The starting design was an antibody Fv directed at a DUF427 domain-containing protein from Actinomycetes. Its structures, like every effect on binding described here, were computed predictions rather than measurements.

Target sequence: MRRHSVIASLDGIVLARTERALRIEGNYYIPEGDVRVTLRSSVLTTLCVWKGVARYRHLELDDRTLPDAAWTYPLPSPLAWPIRRMIAFAPGSGVVVHRAKEYRP

Starting design: VH: EVQLVESGGGLVQPGGSLRLSCAASGFTFSDGRMHWVRQAPGKGLEWVASILPGSGSTSYADSVKGRFTISADTSKNTAYLQMNSLRAEDTAVYYCARVKRYDSDNPRYSPYAFAYWGQGTLVTVSS VL: DIQMTQSPSSLSASVGDRVTITCRASQSDVLVVAWYQQKPGKAPKLLIYSTNKLYSGVPSRFSGSRSGTDFTLTISSLQPEDFATYYCQQFEPGGSTFGQGTKVEIK

This is the structural model for those sequences.
């Protein structure tokens, strides 16, 4: 599976940057160690029939909490094993994730 | 109206301890991160530490890690900076600071900049 | 670690002069900065956030811009009340880094 260089940002603040993102179904999955923002466990879970159970996280920002703005698969199915424990930022959360080559200084 | 008032500064010997307080009003204390910023006499601003009172999430500058502990009491709307093993280079005015709260009904977004500052409290570490 | 390097450290100028202060980020991850004004014995005052947006009540003679990793504060026509020290700042989750400051003095 191809690894991608991506930047996740909100309002000009970089929340994560990695060279090892994986892309599945239009979402970038970022190694948890490359995420700079505080993630707090949520009670929300969802089931994907082929990936397994997604567990959601709240984003803790300086001035607010973005509820359920990220998810992870702590124990995915074998087919989705490469994204295990990686972080995906939810579309529509306000977090923008884009390829690093598309972001230029 | 947002107000931040620091207290607890004073003279202390090297190796000593001191606890600073930042009393806050005019906003929901638990929802926003409180920061400490210091300024040594004649020097620039140096960020020191922060806490998000609701979650207890903390962050520290390398210069103070292991010696300073930031905490908050949400029932008193107050953040604290416990300073241990003080050194002469810790001599500074200590400010508490906060970004402007995001408000979706106000066209202003969070600026990710310290819009609110206290007046500062002086800490002098000297023998 | 991200560092913000301001230049110059100090400058002398006359009322009416155009003043430019530069802050260089050590990394391209710095996307926006804030600018502060500080007078002796006072807390810093926010001037500019998000690189180029004027904070409420700040005169329009102040402006900010970015070119790559260089961020610039410009005062188009210096006024007597603008003699102060200016700081840039970058913000990251949980923390922040300031430039070392630029003192603007009367010539």
């Amino acid at each position: 599976m191809r690894r991608h260089s991506v930047i996740a940002s909100l309002d000009g603040i970089v929340l994560a940057r990695t060279e090892r993102a994986l892309r599945i179904e239009g979402n970038y999955y970022i190694p948890e160690g490359d995420v700079r923002v505080t993630l707090r466990s949520s009670v929300l879970t969802t089931l994907c029939v082929w990936k397994g159970v997604a567990r959601y996280r709240h984003l803790e920002l300086d001035d607010r909490t973005l509820p359920d703005a990220a998810w992870t698969y702590p124990l995915p199915s074998p087919l989705a094993w490469p994204i295990r424990r990686m972080i995906a930022f939810a579309p529509g959360s306000g977090v923008v994730v884009h390829r690093a080559k598309e972001y230029r200084p | 109206e947002v107000q931040l008032v620091e207290s607890g500064g004073g003279l202390v010997q090297p190796g000593g301890s001191l606890r600073l307080s930042c009393a806050a009003s005019g906003f929901t204390f638990s929802d926003g991160r409180m920061h400490w910023v210091r300024q040594a006499p004649g020097k620039g601003l140096e960020w020191v530490a922060s806490i998000l009172p609701g979650s207890g999430s903390t962050s520290y500058a390398d210069s103070v890690k292991g010696r300073f502990t930031i905490s908050a009491d949400t029932s008193k709307n107050t953040a604290y900076l416990q300073m241990n093993s003080l050194r002469a280079e810790d001599t500074a005015v200590y400010y508490c600071a906060r970004v402007k709260r995001y408000d979706s009904d106000n066209p202003r977004y969070s600026p990710y900049a310290f819009a609110y500052w206290g007046q500062g409290t002086l800490v002098t570490v000297s023998s | 670690d991200i560092q913000m390097t301001q230049s110059p450290s100090s400058l002398s100028a006359s009322v009416g002069d155009r003043v430019t202060i530069t802050c260089r980020a050590s990394q391209s991850d710095v996307l926006v900065v804030a600018w502060y004004q500080q007078k002796p014995g006072k807390a810093p005052k926010l001037l500019i956030y998000s690189t180029n947006k004027l904070y409420s009540g700040v005169p329009s003679r102040f402006s900010g811009s970015r070119s790559g990793t260089d961020f610039t504060l410009t005062i188009s026509s210096l006024q007597p009340e603008d003699f102060a020290t200016y700081y840039c700042q970058q913000f990251e989750p949980g923390g922040s880094t300031f430039g070392q400051g630029t003192k603007v003095e009367i010539k």

Numbering runs sequentially along each chain. Binder residues are marked VH or VL, and all others belong to the target.

VH gathered around the target's Asp62. VH Arg33 formed a salt bridge and a backbone hydrogen bond with it, VH His35 added a hydrogen bond, and VH Val99 and Tyr112 packed against it. Nearby, VH Leu52 rested on Glu60, VH Ser57 hydrogen-bonded to Thr38, and VH Tyr102 met Asp63 and Arg64.

VL covered a neighboring patch. VL Asp29 paired with Arg17 and Arg36, VL Leu31 and Val32 lay over Gly12, and VL Pro93 sat against Ile13, Leu15, Arg36 and Val37. This design was the first reference, the best so far against which each round was judged.

## Round 1: VH 55 and 102

For the variant taking VH serine 55 to asparagine and VH tyrosine 102 to asparagine, predicted binding strength shrank sharply. No reliable pose emerged. VH Ser55 had only grazed Arg40 and Glu60, whereas VH Tyr102 had packed on Arg64 and made a backbone hydrogen bond to Asp63. Losing the ring was the likelier cause, though neither substitution was tested alone.

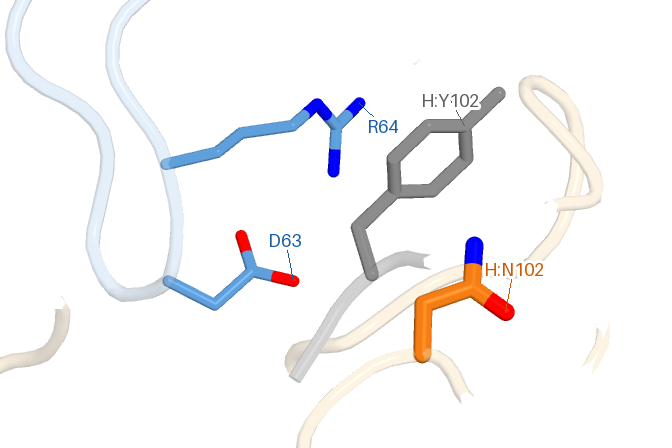
VH tyrosine 102 to asparagine near Asp63 and Arg64, with the old side chain gray, the new one orange and target residues blue. Here and below, any dashes link polar atoms that lie close in one sampled model; the text counts only contacts that most of the models share.

## Round 2: VH 102 and VL 29

The takeaway for VH tyrosine 102 to tryptophan with VL aspartate 29 to serine was that predicted binding deteriorated severely. The binder could not be placed with confidence. Serine lacked the charge that had paired VL Asp29 with Arg17 and Arg36, and tryptophan may have been too bulky beside Arg64. Either could have been responsible.

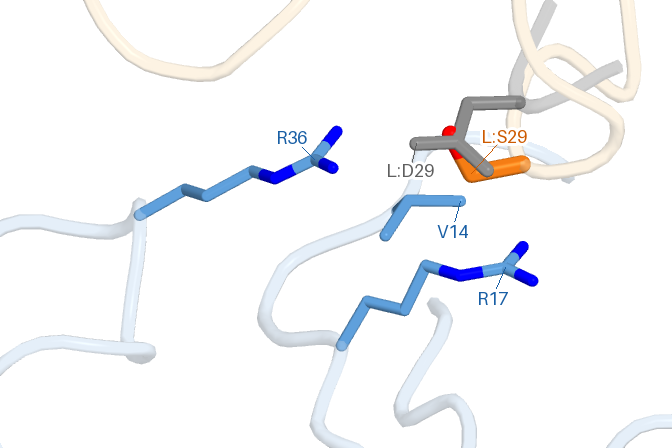
VL aspartate 29 to serine, with the target's Val14, Arg17 and Arg36.

## Round 3: VH 31 and 112

Changing VH aspartate 31 to serine and VH tyrosine 112 to leucine had a strongly unfavorable predicted effect. The pose became uncertain. VH Asp31 had merely brushed Asp62, Asp63 and Arg64, but VH Tyr112 had packed on both Ile13 and Asp62. A shorter, nonpolar leucine may have been unable to serve both surfaces.

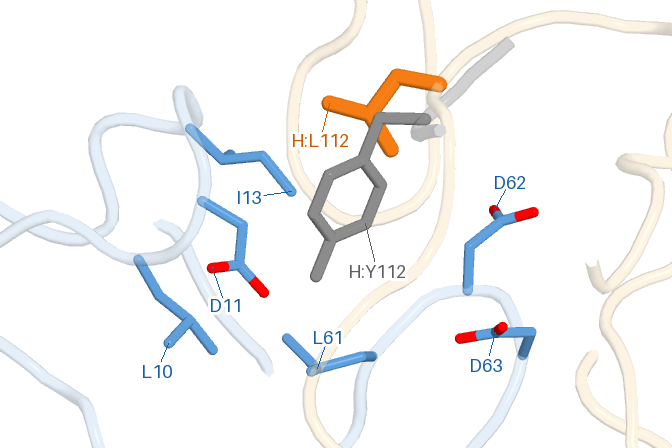
VH tyrosine 112 to leucine among target residues including Ile13, Asp62 and Asp63.

## Round 4: VH 110

The VH serine 110 to glycine variant was set against the reference, and its modelled binding was far inferior. It had no dependable pose. The serine's faint contact with Asp63 did not explain so large a loss. Glycine may have loosened the CDR-H3 loop, which presented VH Tyr102 and Tyr112 to the target.

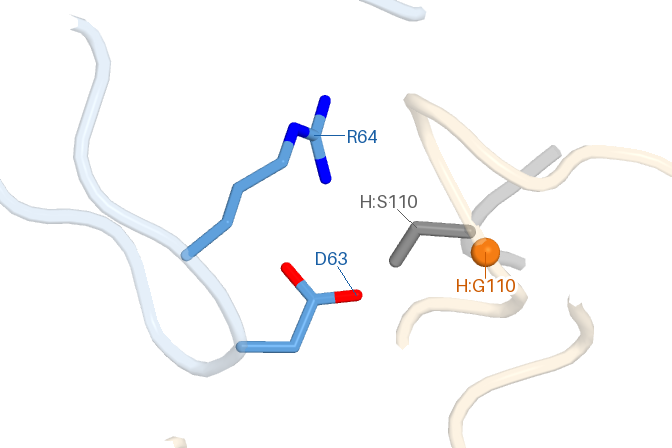
VH serine 110 to glycine near the target's Asp63 and Arg64.

## Round 5: VH 105

With VH aspartate 105 changed to serine, affinity was expected to increase. This variant became the reference. Neither side chain touched the target consistently, so contacts offered no explanation. Removing a negative charge from a loop facing an acidic patch may have eased long-range repulsion.

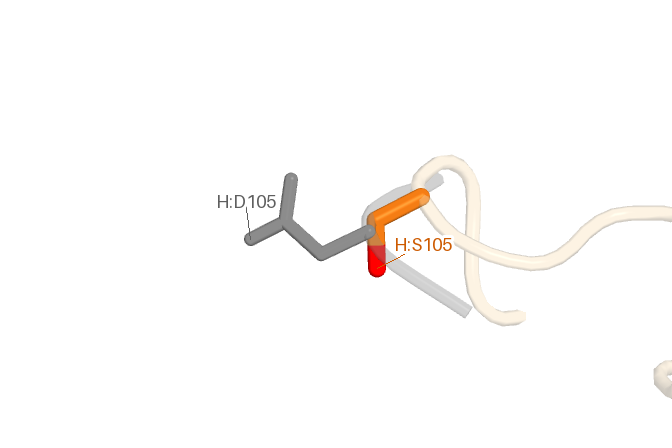
VH aspartate 105 to serine, with no target residue close enough to draw.

## Round 6: VH 102 and VL 31

When VH tyrosine 102 to isoleucine and VL leucine 31 to isoleucine were introduced, the predicted complex was much weaker. No trustworthy pose remained. VH Tyr102 had lain against Asp63 and Arg64, and VL Leu31 against Gly12 and Val14. Isoleucine branches close to the backbone and could have fitted poorly at either site.

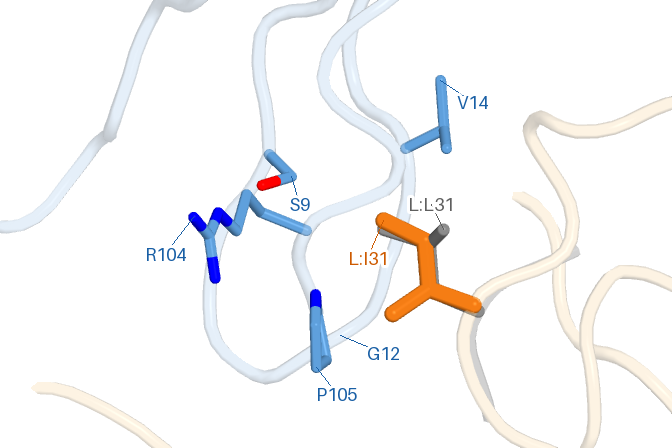
VL leucine 31 to isoleucine beside target residues including Gly12 and Val14.

## Round 7: VH 99 and 114

For VH valine 99 to proline with VH phenylalanine 114 to isoleucine, computed binding strength fell steeply. The binder's placement was unresolved. VH Val99 had packed on Asp62 and Asp63, while VH Phe114 scarcely reached Asp62. Both lay at the base of CDR-H3, where a rigid proline or a missing ring could have distorted the loop.

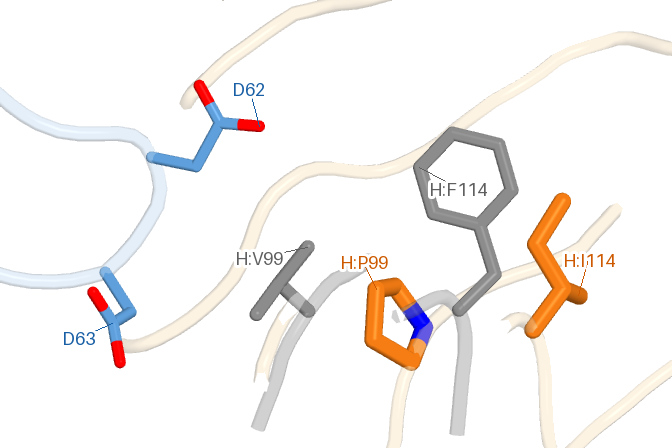
VH valine 99 to proline and VH phenylalanine 114 to isoleucine, with the target's Asp62 and Asp63.

## Round 8: VH 102 and VL 28

The verdict on VH tyrosine 102 to phenylalanine with VL serine 28 to leucine was that predicted binding deteriorated. VH Phe102 kept the backbone hydrogen bond to Asp63 and the packing on Asp63 and Arg64, suggesting that those contacts did not need the hydroxyl.

VL Leu28 gave up the serine's light touch on Arg17 and Tyr103. The salt bridge from VL Asp29 to Arg17 also vanished, as did the hydrogen bond from VH Ser57 to Thr38. Those losses may explain the decline, but could not be assigned to one substitution.

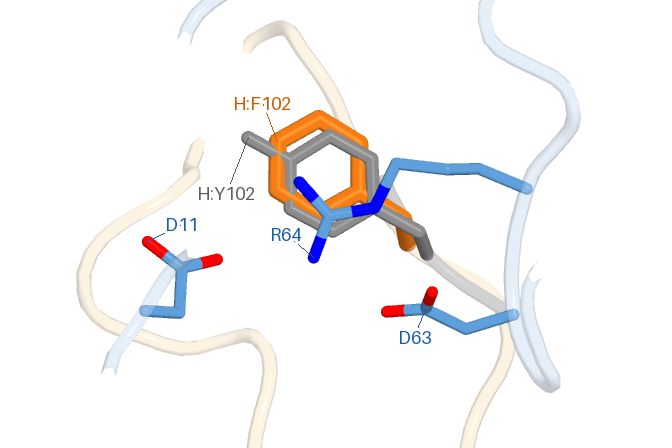
VH tyrosine 102 to phenylalanine, with the target's Asp11, Asp63 and Arg64.

## Round 9: VH 99 and VL 28

Taking VH valine 99 to glutamate and VL serine 28 to isoleucine was highly unfavorable for predicted binding. No convincing pose was found. VL Ser28 had been peripheral, whereas glutamate would have put a negative charge where VH Val99 packed on Asp62 and Asp63. Repulsion was a plausible, unisolated cause.

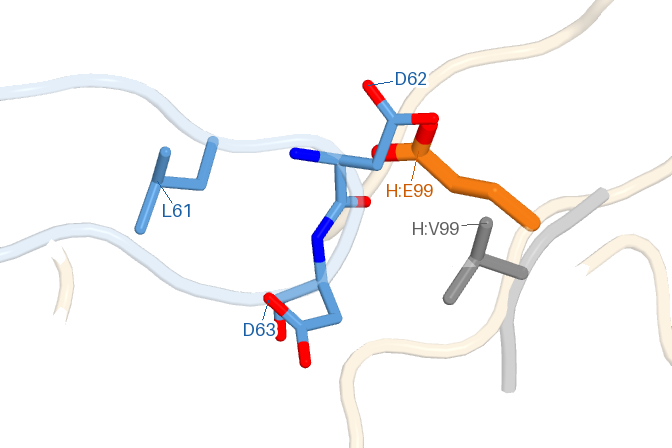
VH valine 99 to glutamate, laid onto the earlier design's pose, with the target's Leu61, Asp62 and Asp63.

## Round 10: VH 52 and VL 91

Set against the reference, the variant with VH leucine 52 to phenylalanine and VL phenylalanine 91 to leucine showed superior predicted binding. Both substitutions were carried forward. VH Phe52 packed on Glu60 as leucine had, and VL Leu91 remained at the fringe of Ile13 and Asp62.

The new contacts came from neighbors: Glu60 gained a salt bridge from VH Arg33 and a hydrogen bond from VH Ser55. The repacking may have seated these polar groups better, though credit belonged to the pair.

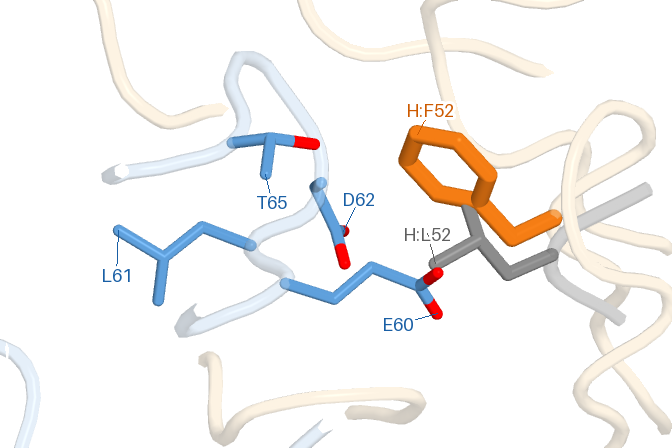
VH leucine 52 to phenylalanine, with the target's Glu60, Leu61, Asp62 and Thr65.

## Round 11: VH 112

In the case of VH tyrosine 112 to arginine, affinity was expected to decrease greatly. The tyrosine had packed on Ile13, Asp62 and Asp63 and hydrogen-bonded to the Asp62 backbone. Arginine kept the Ile13 contact and formed salt bridges with Asp11 and Asp63, but came close to the like-charged Arg64.

Although VL Leu31 gained packing on Pro105, VH Arg33 lost its salt bridges to Glu60 and Asp62, and VH Tyr102 lost its backbone bond to Asp63. The new ion pairs apparently could not replace a ring that supported the surrounding network.

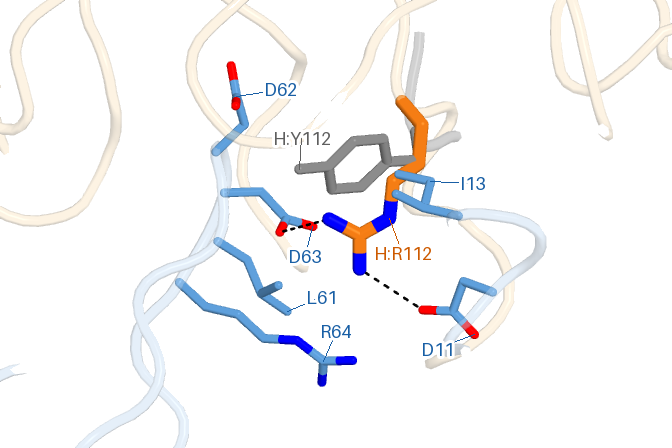
VH tyrosine 112 to arginine among target residues including Asp11, Ile13, Asp63 and Arg64.

## Round 12: VH 56 and 112

When VH glycine 56 to proline accompanied VH tyrosine 112 to arginine, the modelled complex was weaker than the reference. VH 56 made no steady contact before or after, and VH Arg112 retained only the packing on Ile13. VH Arg33 again lost its salt bridge to Asp62 and VH Tyr102 its backbone bond, while VL Asp29 stopped packing on Arg17.

The decline was milder than with arginine alone. Proline may have reshaped CDR-H2, since VH Phe52 now reached Arg64 and VH Ser57 bonded to Glu60. VH Ser110 also gained a hydrogen bond to Asp63.

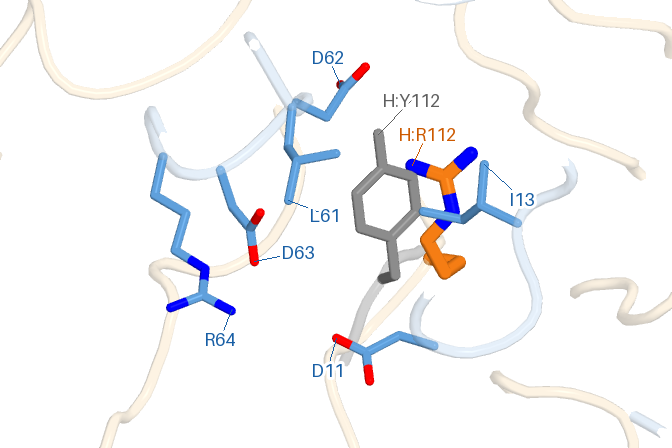
VH tyrosine 112 to arginine, with target residues including Ile13, Asp62 and Asp63.

## Round 13: VH 52 and 101

For VH phenylalanine 52 to lysine with VH arginine 101 to lysine, predicted binding strength persisted at about the same level. The reference was kept. VH Lys52 replaced packing on Glu60 with a salt bridge and hydrogen-bonded to Thr65 and the backbones of Leu61 and Arg64. VH 101 stayed marginal to Asp63, and VH Tyr112 gained a hydrogen bond to Asp62.

However, VH Arg33 lost both salt bridges and VH Ser55 its bond to Glu60. The lysine seemed to compete for the acidic patch, trading one set of contacts for another.

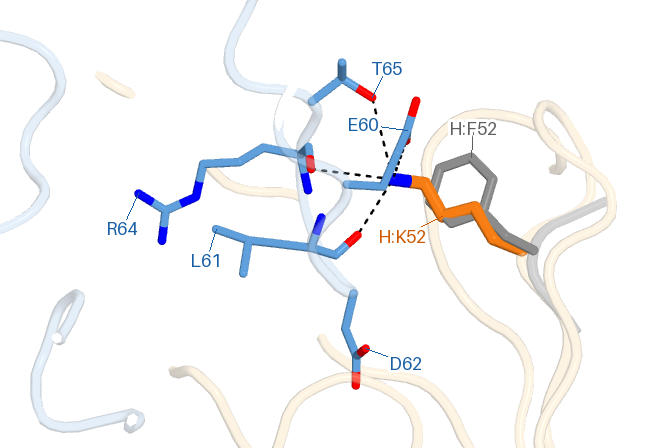
VH phenylalanine 52 to lysine, with the target's Glu60, Leu61, Arg64 and Thr65.

## Round 14: VH 33 and VL 28

The upshot of VH arginine 33 to lysine with VL serine 28 to asparagine was that computed binding worsened. VH Lys33 kept the packing and backbone bond with Asp62 but lost the salt bridges to Glu60 and Asp62. Arginine's broad, forked tip probably spanned the two carboxylates better.

New hydrogen bonds from VL Asn28 to Arg17 and VH Ser57 to Glu60 did not appear to compensate, and VL Pro93 slipped off Leu15.

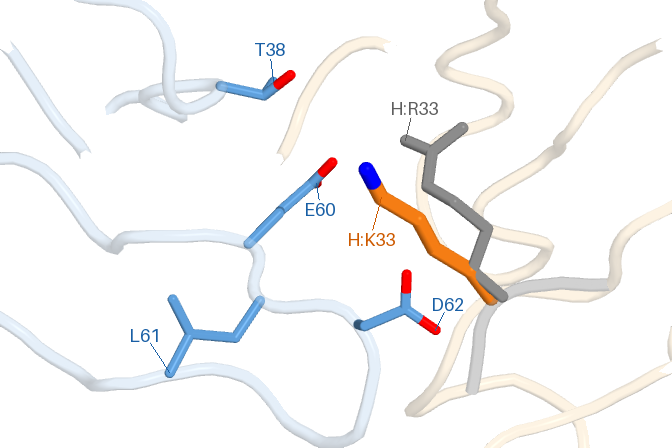
VH arginine 33 to lysine, with the target's Thr38, Glu60, Leu61 and Asp62.

## Round 15: VL 32

Changing VL valine 32 to isoleucine was about neutral for predicted binding. It was not retained. Both side chains packed on Gly12, so the extra carbon found no new partner, while VL Pro93 lost its packing on Leu15 and Arg36.

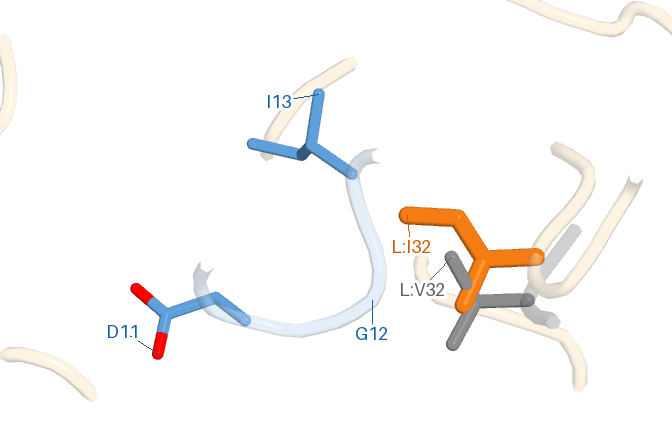
VL valine 32 to isoleucine, with the target's Asp11, Gly12 and Ile13.

## Round 16: VH 112 and VL 93

The variant with VH tyrosine 112 to isoleucine and VL proline 93 to tyrosine was compared with the reference, and its predicted binding was far inferior. VH Ile112 held Ile13 but lost all contact with Asp62 and Asp63. VL Tyr93 kept Leu15 and Val37 and reached Leu61, but left Ile13 and Arg36. Both could have contributed, though the result fitted the earlier losses on replacing VH Tyr112.

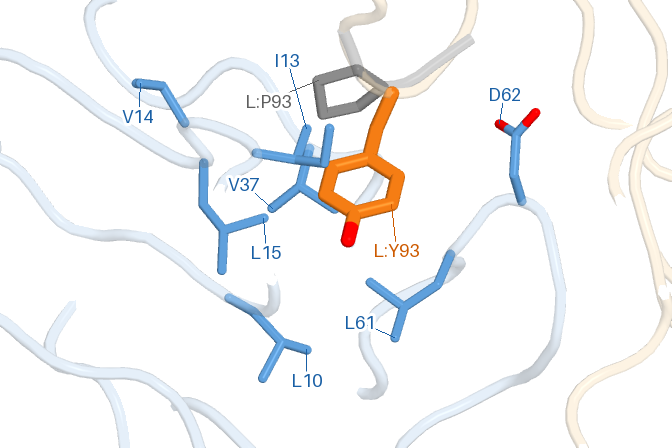
VL proline 93 to tyrosine among target residues including Ile13, Leu15, Val37 and Leu61.

## Round 17: VH 99 and 109

Given VH valine 99 to isoleucine and VH tyrosine 109 to glycine, affinity was expected to increase. This variant became the reference. VH Ile99 packed on Asp62 and Asp63 as valine had, and VH 109 made no steady contact in either form. VH Tyr112 gained another hydrogen bond to Asp62, while VL Pro93 lost Leu15. Fuller packing or a more accommodating loop may have helped, but the two were not separated.

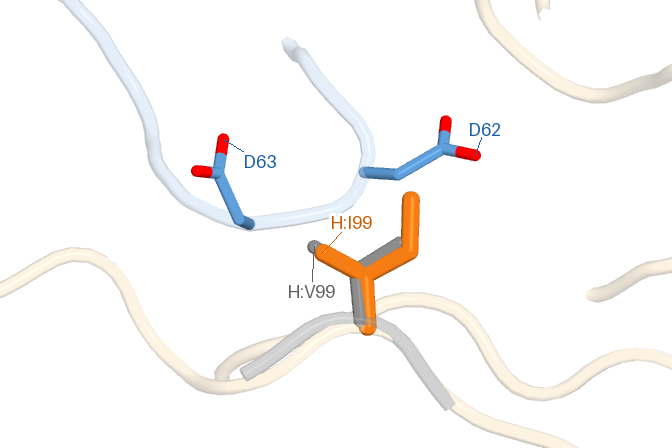
VH valine 99 to isoleucine, with the target's Asp62 and Asp63.

## What the predictions favored

The round 17 design was the best overall, with a confidently modelled interface and far better predicted binding than the start. It carried VH Phe52, Ile99, Ser105 and Gly109, and VL Leu91.

Final design: VH: EVQLVESGGGLVQPGGSLRLSCAASGFTFSDGRMHWVRQAPGKGLEWVASIFPGSGSTSYADSVKGRFTISADTSKNTAYLQMNSLRAEDTAVYYCARIKRYDSSNPRGSPYAFAYWGQGTLVTVSS VL: DIQMTQSPSSLSASVGDRVTITCRASQSDVLVVAWYQQKPGKAPKLLIYSTNKLYSGVPSRFSGSRSGTDFTLTISSLQPEDFATYYCQQLEPGGSTFGQGTKVEIK

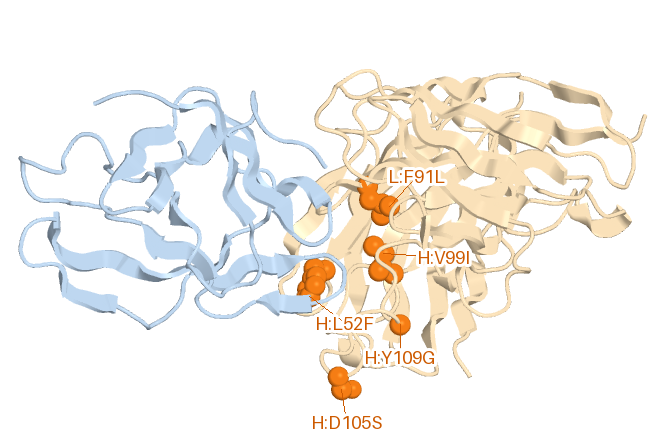
The whole final complex, with the target pale blue, the binder pale orange and side chains that differ from the start as orange spheres.

The predictions favored a binder organized around the target's Glu60, Asp62 and Asp63. That meant arginine at VH 33 to bridge Glu60 and Asp62, with hydrogen bonds from VH His35 and Ser55. It also meant tyrosine at VH 112 to span Ile13 and the aspartates, tyrosine at VH 102 against Asp63 and Arg64, and a branched hydrophobic residue at VH 99. VH 52 accommodated either phenylalanine packing on Glu60 or lysine pairing with it.

On VL, the favored design kept an acidic residue at 29 for Arg17 and Arg36, aliphatic side chains at 31 and 32 over Gly12, and proline at 93 against Ile13 and Val37. Several of these preferences rested on paired substitutions or on contacts alone.

The clearest things to avoid were arginine at VH 112 and glycine at VH 110, each tested singly. Acidic residues at VH 99 or 105, proline at VH 99 and any replacement of VH Tyr102 or Tyr112 also looked unpromising. Predicted gains came from changes that left the Asp62 network intact, whereas new salt bridges that displaced it brought none.